Engineer: The target is a DUF1292 domain-containing protein from Paenibacillaceae: MNITIRNAQLEQVPEPERGYIGKVELVVEGHAEPYEVTLFTKRGKEWDYSLHFLNEPGKEEEILALETLISEDDDMFDRIIDAVWDFYEANEEQSASE

The starting antibody Fv, with heavy (HC) and light (LC) chains each numbered sequentially, is: VH: QVQLVQSGAEVKKPGASVKVSCKAFGYNFTRYDIHWVRQAPGQGLEWVGWINPHFLDTNYAQKFQGRVTMTRDTSISTAYMELSRLRSDDTAVYYCARARPRYFALDIWGQGTMVTVSS VL: DIQMTQSPSSVSASVGDRVTIACRASESVGSYLNWYQQRPGKAPQLLIYAGSRLHSGVPSRFSGSGSGTDFTLTINSLQPEDFATYYCQQSYSDTFTFGGGTKLEIK

Analyst: All structures and binding changes here are computed predictions, not measurements.

Engineer: Is binding gained or reduced with HC D33→A?

Analyst: Neither; predicted binding is about unchanged, so the parent sequence stays. This CDR-H1 aspartate forms a salt bridge with target R43 and rests against K45. Alanine loses both contacts, but LC D94 picks up a salt bridge to target K45, which may compensate.

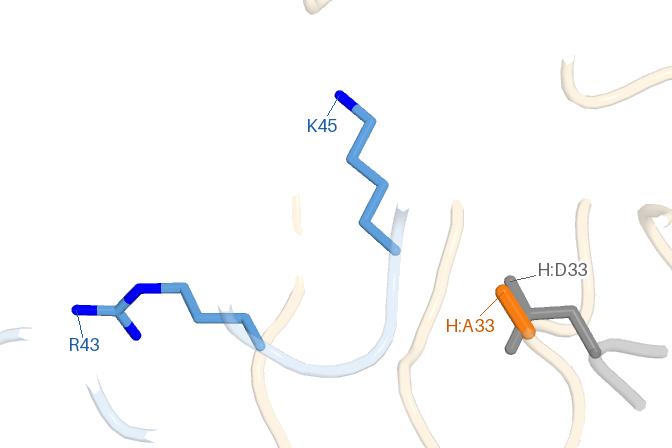
HC D33→A, with the old side chain gray, the new one orange, and target R43 and K45 blue. Dashes in these pictures mark polar contacts in a single prediction; the description keeps to bonds found in a majority of the models.

Engineer: Give me a call on HC R102→Y: keep, cut, or indifferent?

Analyst: Cut; predicted binding worsens sharply. This CDR-H3 arginine pairs with target D74, lies against F77 and hydrogen-bonds to the backbone of I70 and S71. The tyrosine design has no reliable modelled pose, so blaming the loss of that network is only an inference.

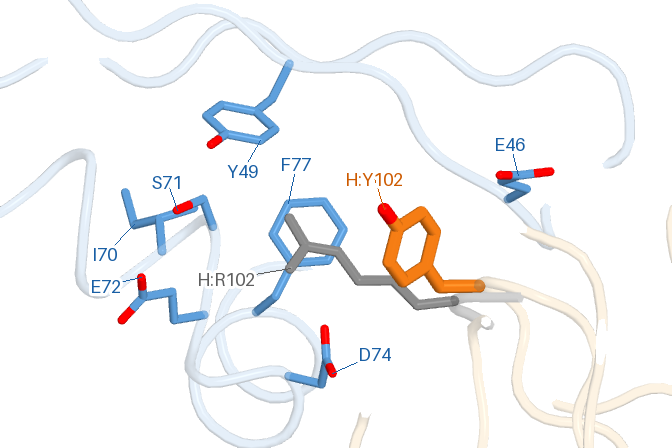
HC R102→Y overlaid on the parent's pose, near target I70, S71, D74 and F77.

Engineer: Does HC F104→T improve binding, or is it a liability?

Analyst: Neither; it's neutral in the model and isn't retained. The CDR-H3 phenylalanine touches target K45 and E46, while threonine reaches only K45. The aromatic ring appears dispensable.

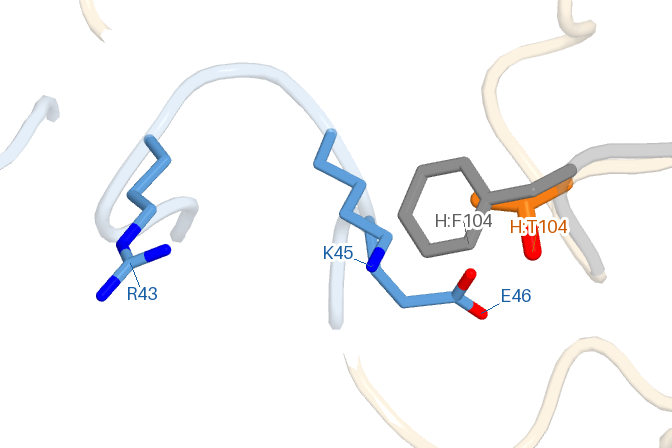
HC F104→T beside target R43, K45 and E46.

Engineer: Can you tell me whether HC R100→K improves affinity?

Analyst: No, predicted affinity drops. This CDR-H3 arginine bridges to target D75 and D78. Lysine keeps the charge but lacks the broad guanidinium group that may be needed to engage both. That is tentative, because this design's placement is uncertain.

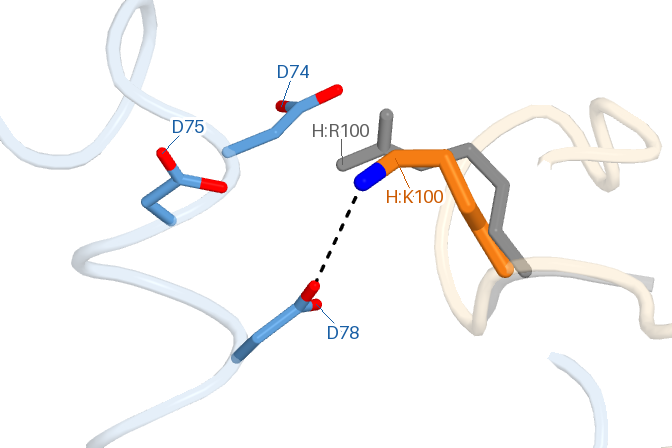
HC R100→K with target D74, D75 and D78.

Engineer: Is binding gained or reduced with HC R31→H?

Analyst: Gained, by prediction, and this becomes the parent sequence. In CDR-H1, arginine forms salt bridges with D82, D86 and E89 along a target helix. Histidine instead hydrogen-bonds to D82 and E89, still resting on W85. HC T30 also gains a hydrogen bond to target E89, and HC N52 one to target Y20. The compact ring may let neighbouring residues settle better, outweighing the lost charge pairs.

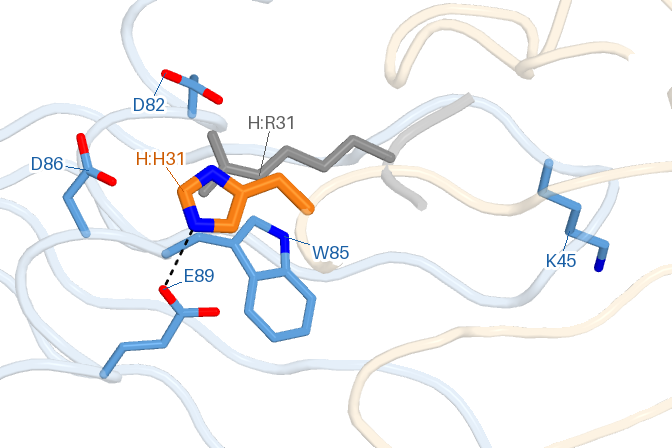
HC R31→H among target D82, W85, D86 and E89.

Engineer: Your call on HC Y32→N with HC F104→G: keep, cut, or indifferent?

Analyst: Keep; modelled binding improves, and both join the parent sequence. HC position 32 only grazes target D82 with either residue. Glycine gives up the phenylalanine's packing on target G44 and K45, while HC P101 gains a backbone-to-backbone hydrogen bond with target W47. Removing bulk may let CDR-H3 reseat, but neither mutation can be credited alone.

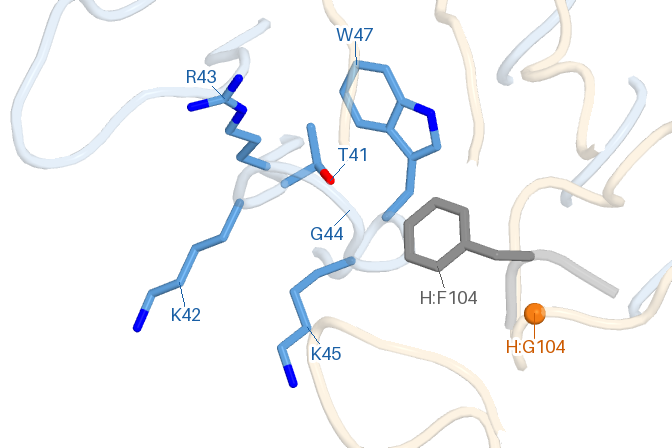
HC F104→G near target G44, K45 and W47.

Engineer: Does HC D33→P improve binding, or is it a liability?

Analyst: It improves predicted binding and is carried forward. In this parent sequence, the aspartate has already lost its bridge to target R43. Proline merely brushes G44 and K45, but HC N52 gains a hydrogen bond to the target R43 backbone. Since alanine is neutral in the earlier background, proline's rigidity may be helping to shape the loop.

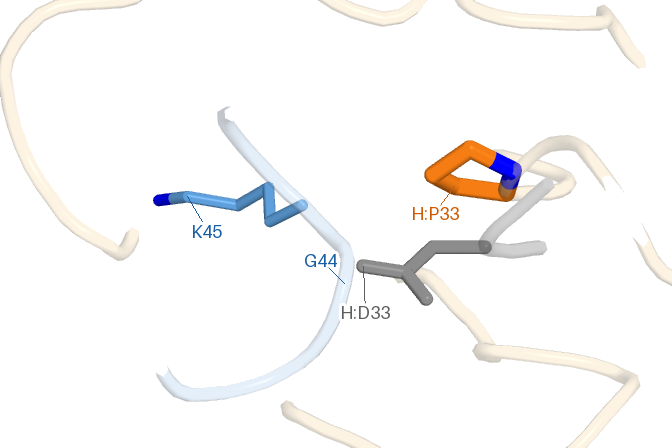
HC D33→P beside target G44 and K45.

Engineer: Does HC W50→D raise affinity for the target?

Analyst: No, computed affinity is steady, so tryptophan stays. In CDR-H2, it lies against target R43 and K45. Aspartate gives up the R43 contact and forms a salt bridge with K45, while LC D94 loses its own bridge to that lysine. It looks like an even trade.

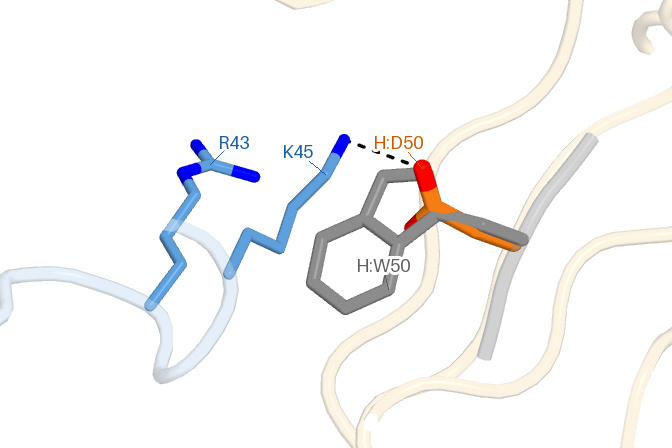
HC W50→D with target R43 and K45.

Engineer: Is binding gained or reduced with HC N28→L plus HC R100→A?

Analyst: Greatly reduced, the model predicts. HC position 28 remains at the fringe, near target D86. Alanine, however, loses the arginine's salt bridges to target D75 and D78 and its hydrogen bond to the D74 backbone. That is the likelier cause, though the mutations come together.

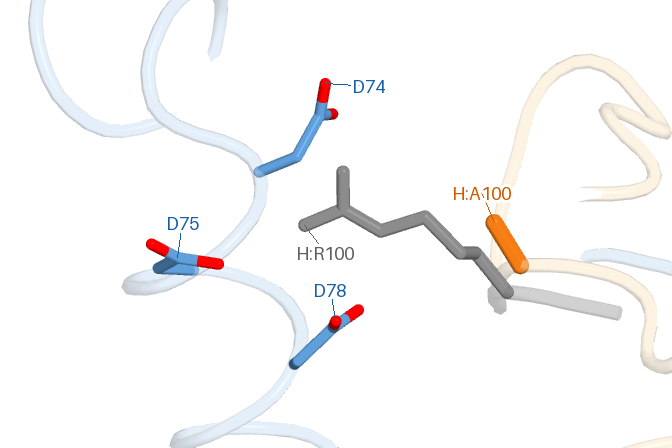
HC R100→A facing target D74, D75 and D78.

Engineer: Keep, cut, or indifferent on HC R100→S with HC P101→V?

Analyst: Cut; expected binding is far worse. Valine preserves the proline's backbone bond to target W47 and its packing on F77 and I81, though not on D78. Serine is too short to replace the arginine's contacts and has no charge. This again suggests the target's aspartates need arginine, although valine may share the blame.

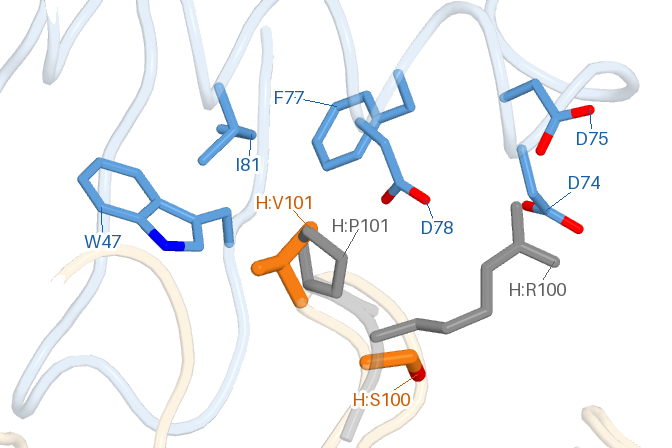
HC R100→S and P101→V with target W47, D75, F77, D78 and I81.

Engineer: Is HC R102→V an improvement or a liability?

Analyst: It's a large predicted liability. Valine still touches target D74 and F77, but cannot supply the salt bridge or the hydrogen bonds to the I70 and S71 backbone. Hydrophobic contact alone seems insufficient here.

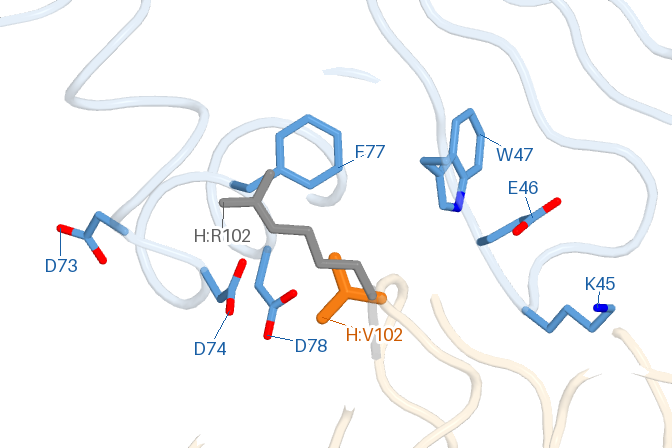
HC R102→V near target D74 and F77.

Engineer: Can you tell me whether HC H54→Y improves affinity?

Analyst: No, modelled affinity drops. Both rings sit against target W85 and Y88 from CDR-H2, and tyrosine also reaches Y20. Elsewhere, HC Y103 loses a backbone hydrogen bond to target E46, but the contacts don't clearly explain the drop.

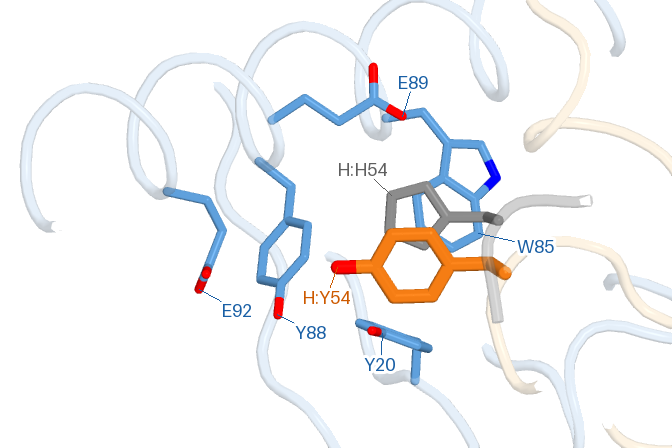
HC H54→Y among target Y20, W85 and Y88.

Engineer: Is binding gained or reduced with HC D57→Y?

Analyst: Neither; it's predicted to be about the same, and aspartate stays. This CDR-H2 residue forms salt bridges with target R18 and R43. Tyrosine substitutes a hydrogen bond and packing with R43, which apparently serve about as well.

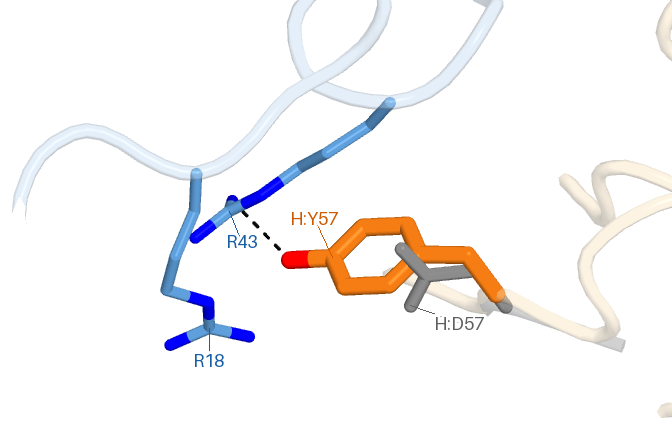
HC D57→Y beside target R18 and R43.

Engineer: Give me a call on HC R102→D with LC S93→T: keep, cut, or indifferent?

Analyst: Cut; computed binding worsens greatly. In CDR-L3, threonine preserves the backbone hydrogen bond to target K45. Aspartate retains only the contact with target F77 and brings negative charge near D74, while HC R100 shifts its salt bridges from target D75 and D78 to D74. Charge reversal in this acidic patch is the probable cause.

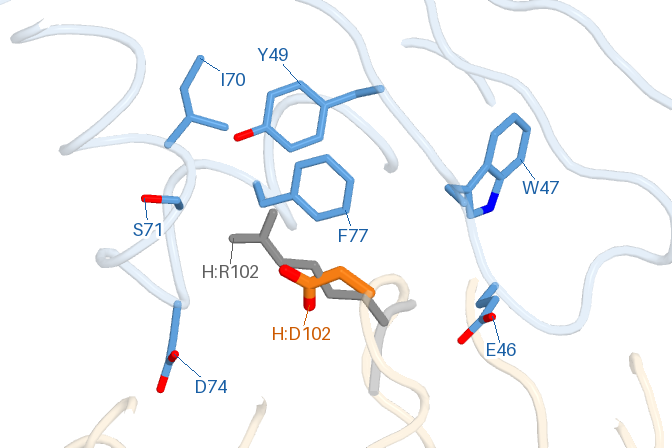
HC R102→D with target I70, S71, D74 and F77.

Engineer: Does HC H54→K with HC D57→E improve binding, or is it a liability?

Analyst: Neither; the pair is predicted to be neutral and isn't adopted. Lysine keeps the packing on target W85 and Y88 and adds salt bridges to E89 and E92. Glutamate keeps the bridge to target R18 but only leans on R43. The effects may cancel, or both may be small.

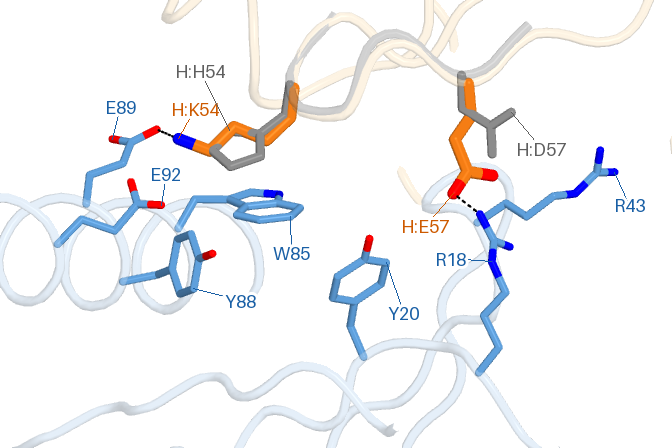
HC H54→K and D57→E with target R18, R43, W85, Y88, E89 and E92.

Engineer: Does HC F55→M improve this binder's affinity?

Analyst: No, predicted affinity holds steady, and phenylalanine stays. This CDR-H2 ring contacts target Y20 and W85, whereas methionine contacts Y20 and R43. A flexible hydrophobic side chain seems an adequate substitute.

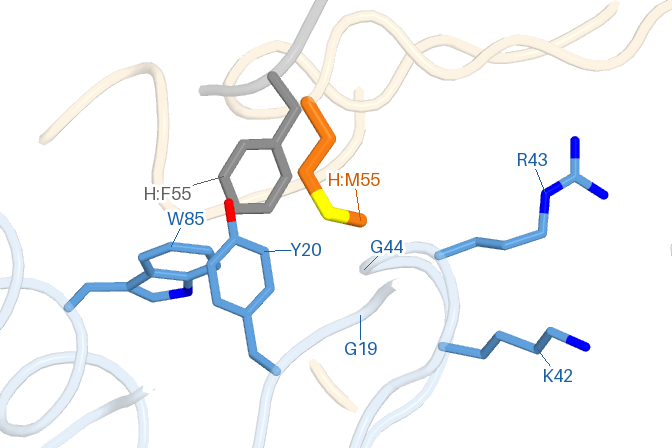
HC F55→M near target Y20, R43 and W85.

Engineer: Is binding gained or reduced with HC H54→Y plus HC P101→H?

Analyst: Reduced, in the model. Tyrosine keeps the contacts with target W85 and Y88. The new histidine keeps the proline's contacts, adding packing on target W47 and a hydrogen bond to D82. Those contacts don't explain the loss, but HC H54→Y is also unfavorable alone, so it may be responsible.

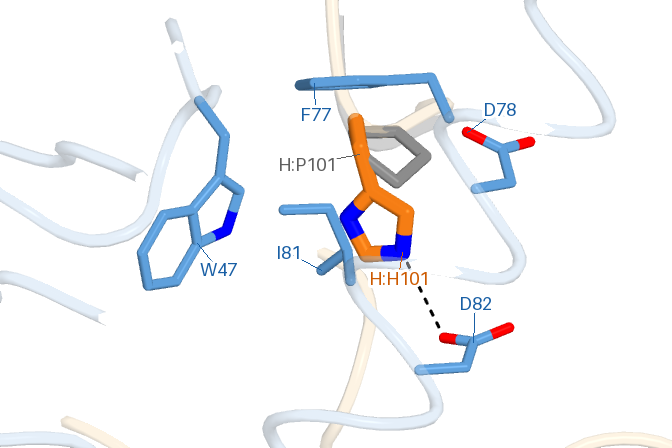
HC P101→H among target W47, F77, D78, I81 and D82.

Engineer: Keep, cut, or indifferent on HC N52→D with LC Y49→K?

Analyst: Cut; predicted binding worsens. In the LC framework, lysine replaces a hydrogen bond to target D74 with a salt bridge, while HC R100 loses its bond to that residue's backbone. In CDR-H2, aspartate loses the hydrogen bond to the target R43 backbone, perhaps because it lacks asparagine's donor group. Either mutation could be responsible.

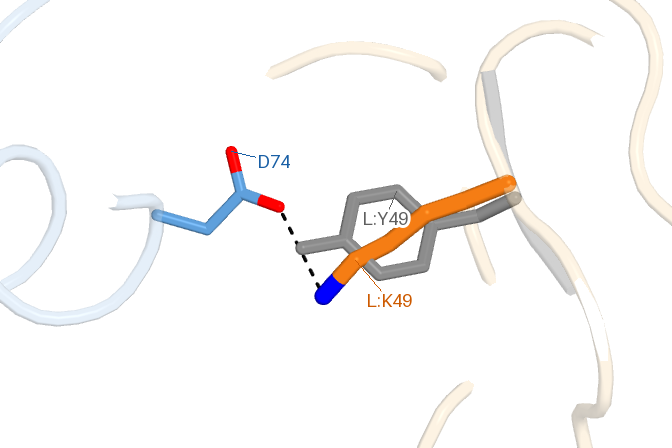
LC Y49→K beside target D74.

Engineer: Which design comes out best overall?

Analyst: The one carrying HC R31→H, Y32→N, D33→P and F104→G. It is predicted to bind far better than the start, with a confidently modelled interface. Its sequence is: VH: QVQLVQSGAEVKKPGASVKVSCKAFGYNFTHNPIHWVRQAPGQGLEWVGWINPHFLDTNYAQKFQGRVTMTRDTSISTAYMELSRLRSDDTAVYYCARARPRYGALDIWGQGTMVTVSS VL: DIQMTQSPSSVSASVGDRVTIACRASESVGSYLNWYQQRPGKAPQLLIYAGSRLHSGVPSRFSGSGSGTDFTLTINSLQPEDFATYYCQQSYSDTFTFGGGTKLEIK

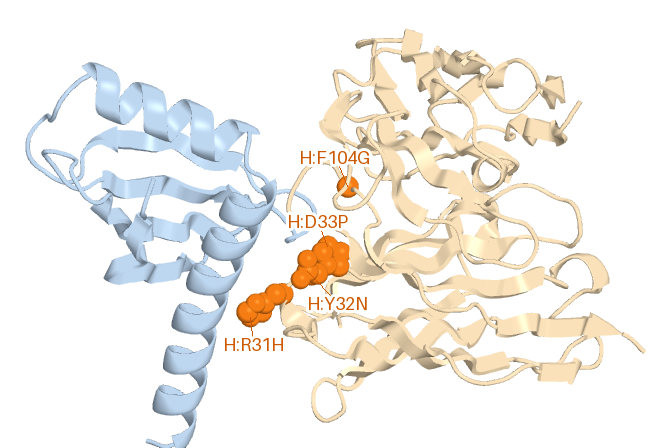
The final complex, with the target pale blue, the binder pale orange and side chains that differ from the start as orange spheres.

Engineer: What does this target want from a binder?

Analyst: Above all, the predictions favor arginine at HC 100 and 102, facing target D74, D75 and D78 and nearby backbone. Between them, HC P101 packs against target F77 and I81 and bonds to the W47 backbone. They also favor histidine at HC 31, against target D82, W85 and E89, proline at HC 33, and the pairing of HC N32 with G104. LC Y49 and R53 add contacts to target D74.

CDR-H2 looks more tolerant: HC 50 and 57 can meet the target's basic residues with aromatic or acidic side chains, and HC 55 accepts phenylalanine or methionine. The predictions argue against replacing either of those CDR-H3 arginines, even with lysine at HC 100, against tyrosine at HC 54, and against combining HC D52 with LC K49. An added salt bridge alone is no assurance of better predicted binding.